The target is a DUF2489 domain-containing protein from Gammaproteobacteria.

Target sequence: MNASERKNITNLAQKIIDGSINIIEGCRQISSLKIEKEMRDNSDFLIIRGFESETDEYPLGIVRKNYNQESLRKLDKEIMTYLNESKPVILEACKNLIKKYGNSNV

Starting nanobody, numbered sequentially along the chain: QVQLQESGGGLVQAGGSLRLSCAASGNSVSINFMGWYRQAPGKEREFVAAIFFRGTTEYADSVKGRFTISRDNAKNTVYLQMNSLKPEDTAVYYCASLPIPYWGQGTQVTVSS

Every structure here is computed, and designs are judged by predictions of the interface, with no measured affinities.

The first round makes four replacements in the nanobody: F to D at position 33, G to A at position 55, L to F at position 98 and P to A at position 99. In that order, the old residues contact target E85, S86 and V89; E54, through the backbone; I47; and V89 and E92. The variant scores far below the starting design, which remains the baseline. It has no reliable pose. A carboxylate near target E85 and V89 is a plausible liability, though the replacements cannot be separated.

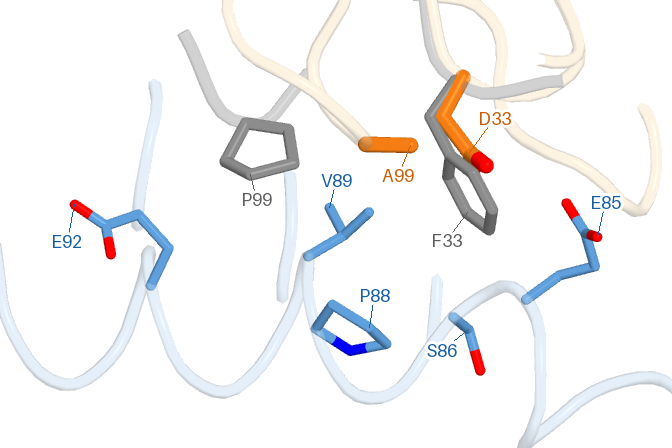
F to D at position 33 and P to A at position 99 are overlaid on the baseline pose near target E85, V89 and E92, with old side chains gray, new ones orange and target residues blue. These views use one predicted model apiece and draw its polar contacts as dashes; the text goes by what most predictions agree on, which may be fewer bonds.

Round two pairs S to D at position 30, in CDR1, with F to N at position 52, in CDR2. The serine only grazes target E85, while the phenylalanine lies against target I47 and G50. The result is a much poorer predicted binder, with no dependable placement. Losing a nonpolar contact and bringing like charges together could both contribute.

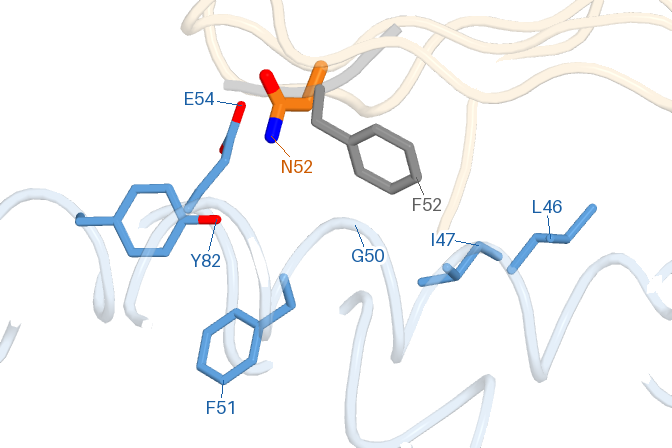
F to N at position 52 is overlaid on the baseline pose near target I47 and G50.

Next come F to L at position 33 and F to N at position 53. Binder F33 rests on target E85, S86 and V89, and binder F53 covers target Y82 and E85 while its backbone hydrogen-bonds to E54. This variant falls far below the baseline, and its pose is uncertain. Removing both rings may sacrifice too much buried surface.

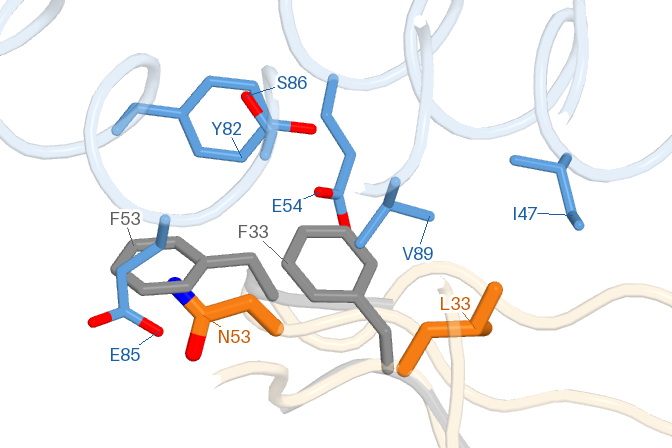
F to L at position 33 and F to N at position 53 are overlaid on the baseline pose near target Y82, E85 and V89.

Round four tries F to Y at position 52, over target I47 and G50, and P to A at position 99, the CDR3 residue against target V89 and E92. It scores below the baseline. The tyrosine keeps the old packing and adds hydrogen bonds to the backbone of target L46 and I47, but the alanine only brushes the target. The new bonds may not repay the lost proline contacts or the cost of burying a hydroxyl.

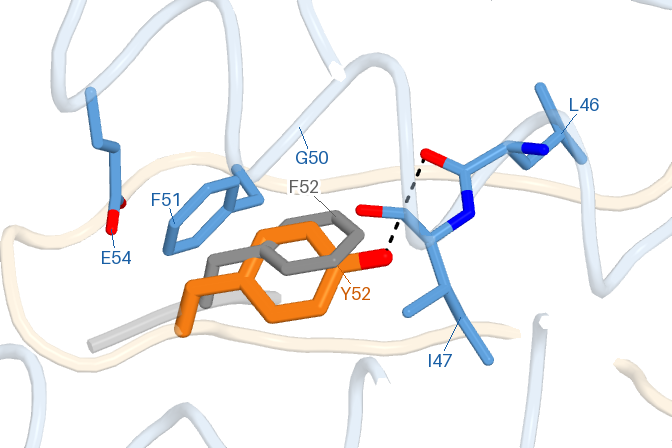
F to Y at position 52 is shown with target L46, I47 and G50.

Round five combines N to S at position 32, R to T at position 54, E to A at position 58 and L to V at position 98. Binder N32 hydrogen-bonds to target E85, and binder R54 hydrogen-bonds to target E54 and lies along Y82. Binder E58 and L98 touch target L46 and I47, respectively. The design is a far poorer predicted binder and finds no convincing pose. Every side chain shrinks, so several contacts may weaken together.

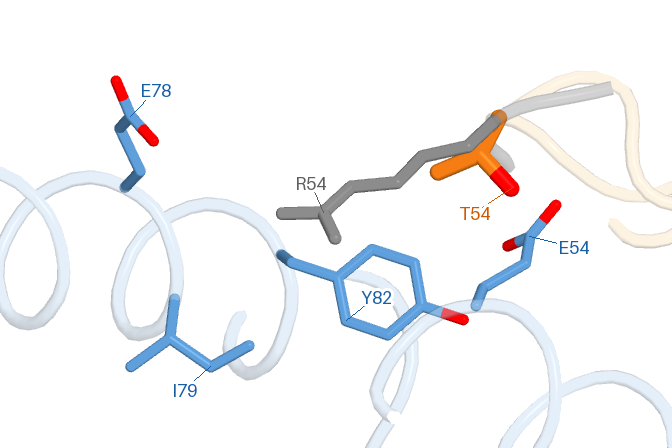
R to T at position 54 is overlaid on the baseline pose near target E54 and Y82.

In round six, F to P at position 53 accompanies P to A at position 99. The phenylalanine contacts target E54, Y82 and E85, and the outgoing proline meets target V89 and E92. The pair scores above the baseline, and both replacements are carried forward. Binder P53 keeps only the Y82 contact and A99 skims target V89, while binder F52 now reaches target E54. Since round four had the same alanine, the new proline is the likelier contributor, perhaps by stiffening CDR2 in a suitable shape.

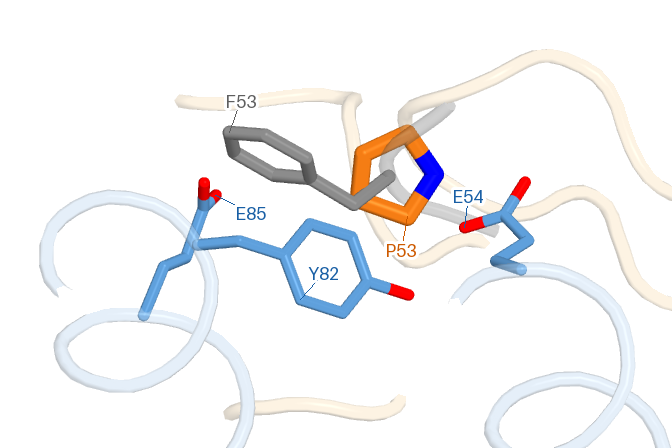
F to P at position 53 is shown with target E54, Y82 and E85.

Round seven makes just one replacement, F to N at position 52, where the ring now spans target I47, G50 and E54. Predicted binding is much poorer, and no trustworthy pose emerges. This time the loss belongs to one position. A small amide is probably a poor cover for the helix surface exposed at target G50, which has no side chain.

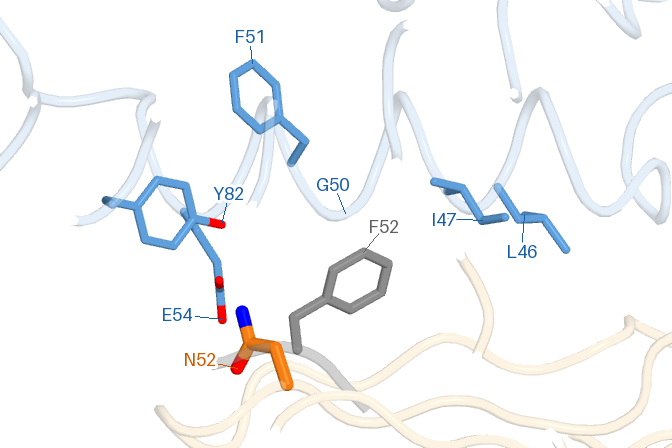
F to N at position 52 is overlaid on the baseline pose near target I47, G50 and E54.

Round eight brings N to R at position 32, F to Y at position 52, G to S at position 55 and E to D at position 58. Beforehand, these residues respectively hydrogen-bond to target E85, cover I47, G50 and E54, bond through the backbone to E54, and touch L46 while forming a salt bridge with R49. The variant scores about level with the baseline and is not kept. In a shifted pose, binder R32 pairs with target E85, Y52 bonds to the target L46 backbone, and S55 and D58 preserve the links to target E54 and R49. Binder F33 leaves target E85 and S86 for I47, so gains and losses may cancel.

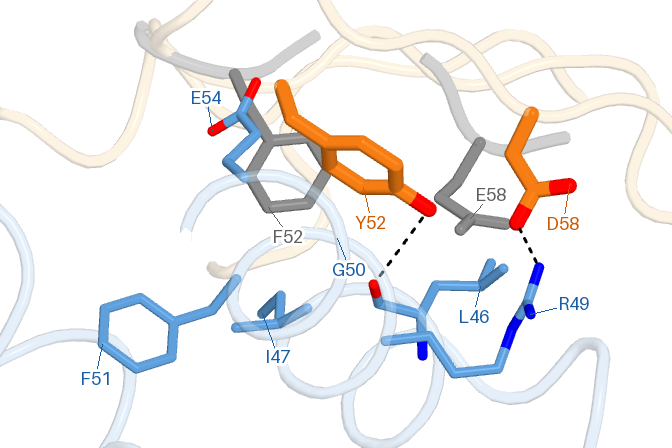
F to Y at position 52 and E to D at position 58 are shown with target L46, R49 and G50.

The ninth round applies F to N at position 33, F to I at position 52, E to Y at position 58 and L to I at position 98. The outgoing residues contact, in turn, target E85, S86 and V89; I47, G50 and E54; L46 and R49; and I47. The variant lands far below the baseline, without a credible pose. A polar group beside target V89 or a differently branched side chain over G50 might be responsible, but neither is isolated.

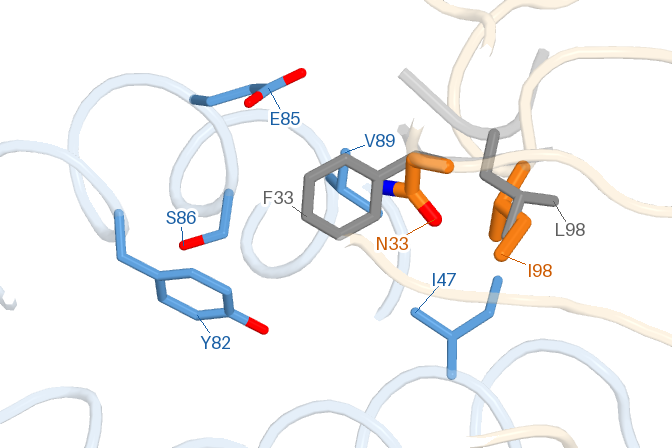
F to N at position 33 and L to I at position 98 are overlaid on the baseline pose near target I47 and V89.

Round ten changes only F to K at position 52, against target I47, G50 and E54. This is a far poorer predicted binder, whose placement is unresolved. Although lysine could in principle pair with target E54, the result suggests that this site disfavors burying a charge.

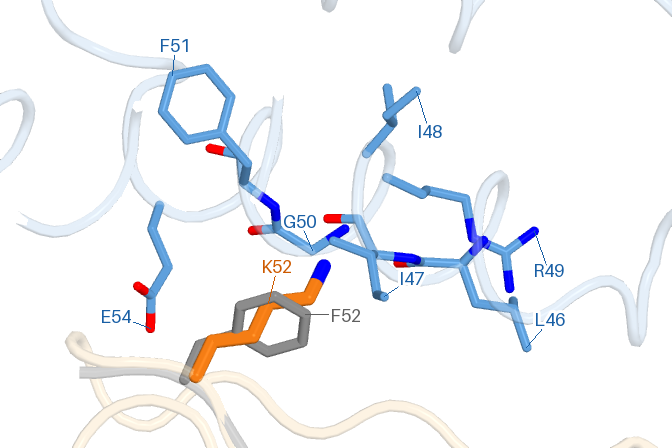
F to K at position 52 is overlaid on the baseline pose near target I47, G50 and E54.

Round eleven alters CDR2 with P to N at position 53, R to Q at position 54, T to Y at position 56 and Y to R at position 59. The proline and arginine lie on target Y82, the arginine and threonine hydrogen-bond to target E54, and the tyrosine lightly touches target D41 and L46. The baseline scores above this variant. Binder N53 gains hydrogen bonds to target E54 and E85, and Y56 reaches target S53, but Q54 loses target Y82 and R59 makes no lasting contact. The additions may not offset giving up the proline's rigidity and the arginine's reach.

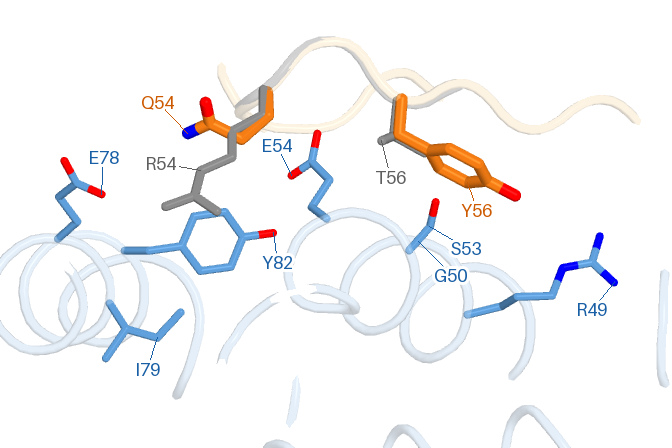
T to Y at position 56 and R to Q at position 54 are shown with target S53, E54 and Y82.

Round twelve tests F to L at position 52, again replacing the ring over target I47, G50 and E54. The leucine variant is a better predicted binder and becomes the baseline. Binder L52 trades target I47 for F51, and binder E58 gains a hydrogen bond to the target G50 backbone. Set beside asparagine and lysine, this suggests that the site needs nonpolar character, and that a smaller hydrophobic group lets CDR2 sit closer.

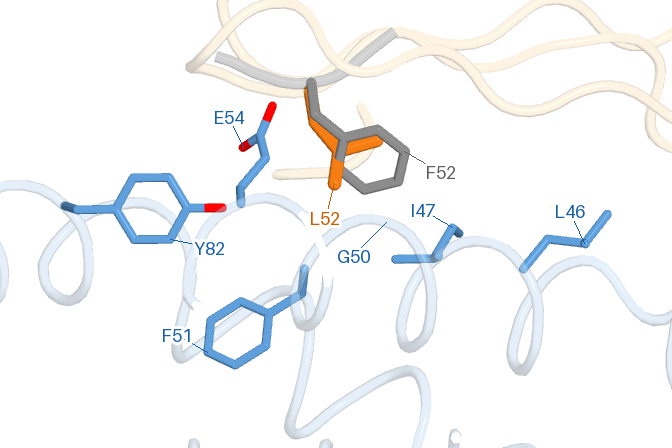
F to L at position 52 is shown with target G50, F51 and E54.

Round thirteen has S to D at position 30, where the serine now hydrogen-bonds to target E85, and L to V at position 98, against target I47. It scores below the baseline. The valine retains I47 and adds target V89, whereas the aspartate puts a negative charge near target E85. Repulsion is the likelier explanation, though the aspartate is not tested alone.

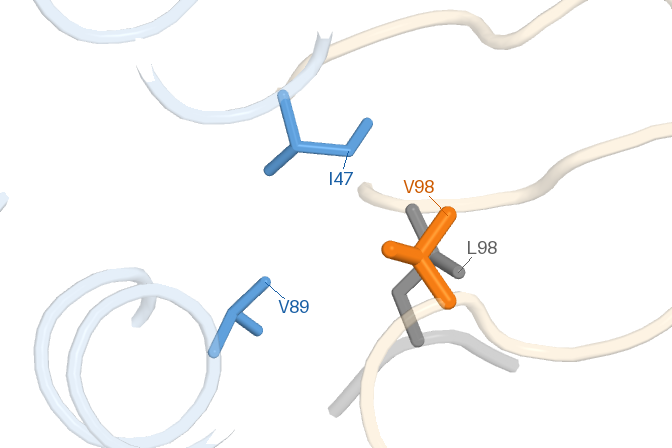
L to V at position 98 is shown with target I47 and V89.

Round fourteen introduces I to T at position 31, F to I at position 33, T to V at position 56 and E to Q at position 58. Binder I31 has no stable contact, F33 rests on target S86 and V89, and T56 hydrogen-bonds to target E54. Binder E58 meets target L46 and G50 and pairs with R49. Together they give a better predicted binder, and all four enter the baseline.

Binder T31 now touches target E85, and I33 bridges target I47 and V89. Binder V56 covers target G50, S53 and E54, keeping its backbone bond, while Q58 bonds to the target L46 backbone. The R49 salt bridge and CDR1's hydrogen bonds to target E85 disappear. Closer nonpolar packing may outweigh them, but the credit belongs to the set.

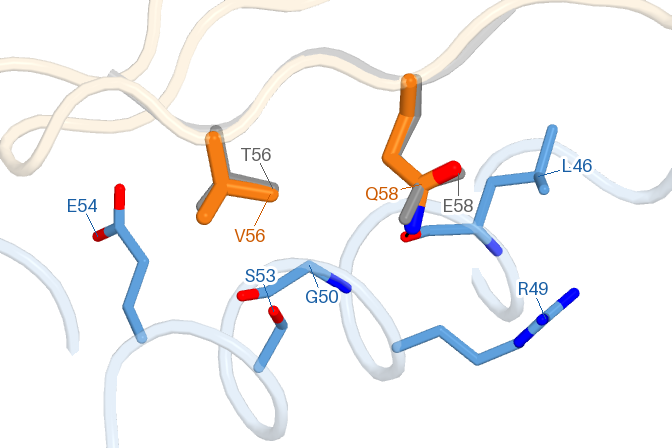
T to V at position 56 and E to Q at position 58 are shown with target L46, R49, G50 and E54.

Round fifteen makes N to T at position 32, Y to T at position 59, L to K at position 98 and A to T at position 99. Binder L98 sits against target I47 and V89, while the other three only skim target E85, L46 and V89, respectively. The design is a poorer predicted binder. The threonines make little or no contact, and K98 loses target I47. A charge on this nonpolar patch is the most evident suspect.

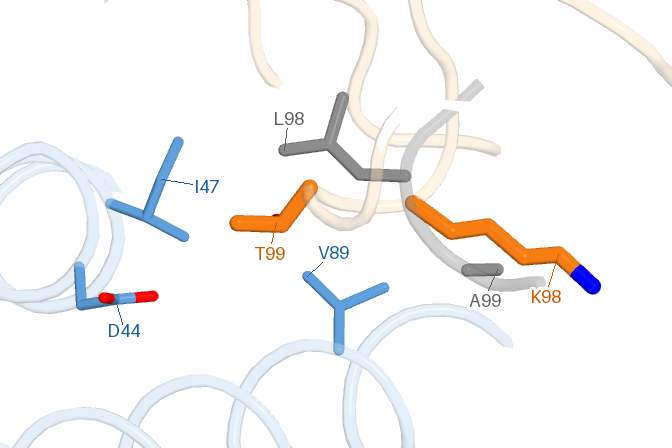
L to K at position 98 and A to T at position 99 are shown with target D44, I47 and V89.

Round sixteen combines L to V at position 52, P to S at position 53, R to Q at position 54 and Q to P at position 58. The old residues contact, in order, target G50, F51 and E54; Y82; E54 and Y82; and L46 and G50. The variant scores far below the baseline and cannot be placed with confidence. Disturbing so much of CDR2 plausibly undoes its fit along the helix.

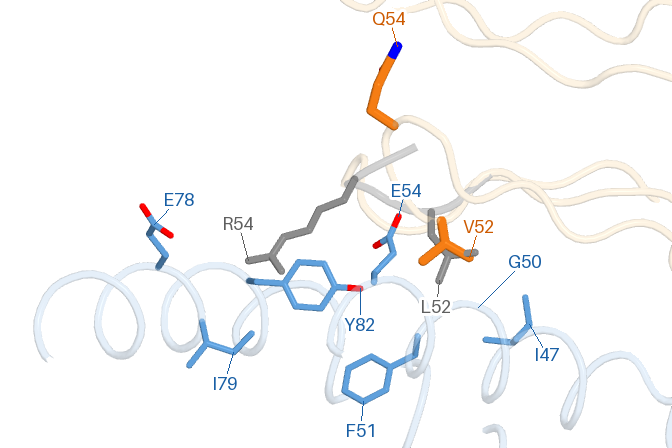
L to V at position 52 and R to Q at position 54 are overlaid on the baseline pose near target G50, E54 and Y82.

Round seventeen tries P to H at position 53, on target Y82, with A to W at position 99, which barely reaches target V89. Predicted binding is much poorer. Yet the histidine keeps Y82 and hydrogen-bonds to target E85, and the tryptophan lies against target E85, P88 and V89. These contacts do not explain the drop.

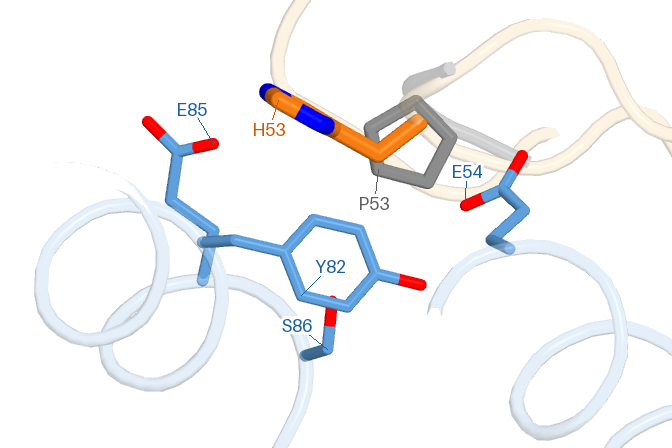
P to H at position 53 is shown with target E54, Y82 and E85.

The best design overall comes from round fourteen and includes the replacements from rounds six and twelve. It scores far above the starting nanobody, and its interface is predicted with confidence.

Final sequence: QVQLQESGGGLVQAGGSLRLSCAASGNSVSTNIMGWYRQAPGKEREFVAAILPRGVTQYADSVKGRFTISRDNAKNTVYLQMNSLKPEDTAVYYCASLAIPYWGQGTQVTVSS

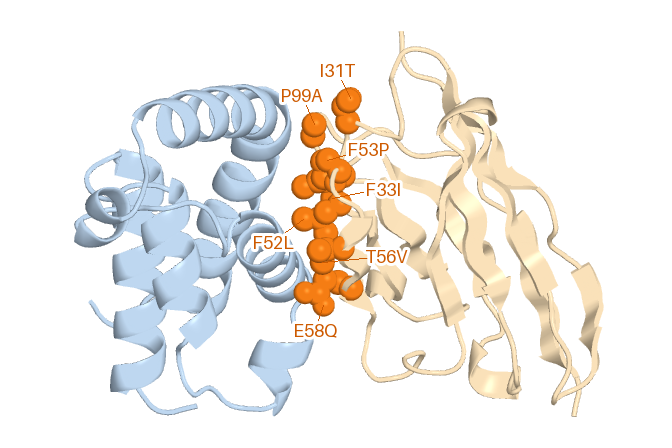
The whole final complex shows the target in pale blue and the binder in pale orange, with side chains that differ from the start as orange spheres.

The predictions favor a binder whose CDR2 lies closely along the target helix from L46 to E54. The clearest preference is at binder position 52, where leucine over target G50 and F51 beats phenylalanine, and asparagine or lysine scores far lower. Binder P53 and R54 rest on target Y82, and the backbone at positions 54 to 56 hydrogen-bonds to target E54. Binder V56 and Q58 extend the contact along the helix, though neither is tested alone.

Around this core, the predictions favor aliphatic side chains at binder positions 33 and 98 against target I47 and V89, with a small T31 beside target E85. Framework F47 on target S43 and L46, and D61 paired with target K37, also contribute contacts but are never varied. With less certainty, the predictions argue against acidic groups near target E85, charge at binder position 98, and giving up P53 or R54. Extra hydrogen bonds or larger side chains do not by themselves ensure better predicted binding.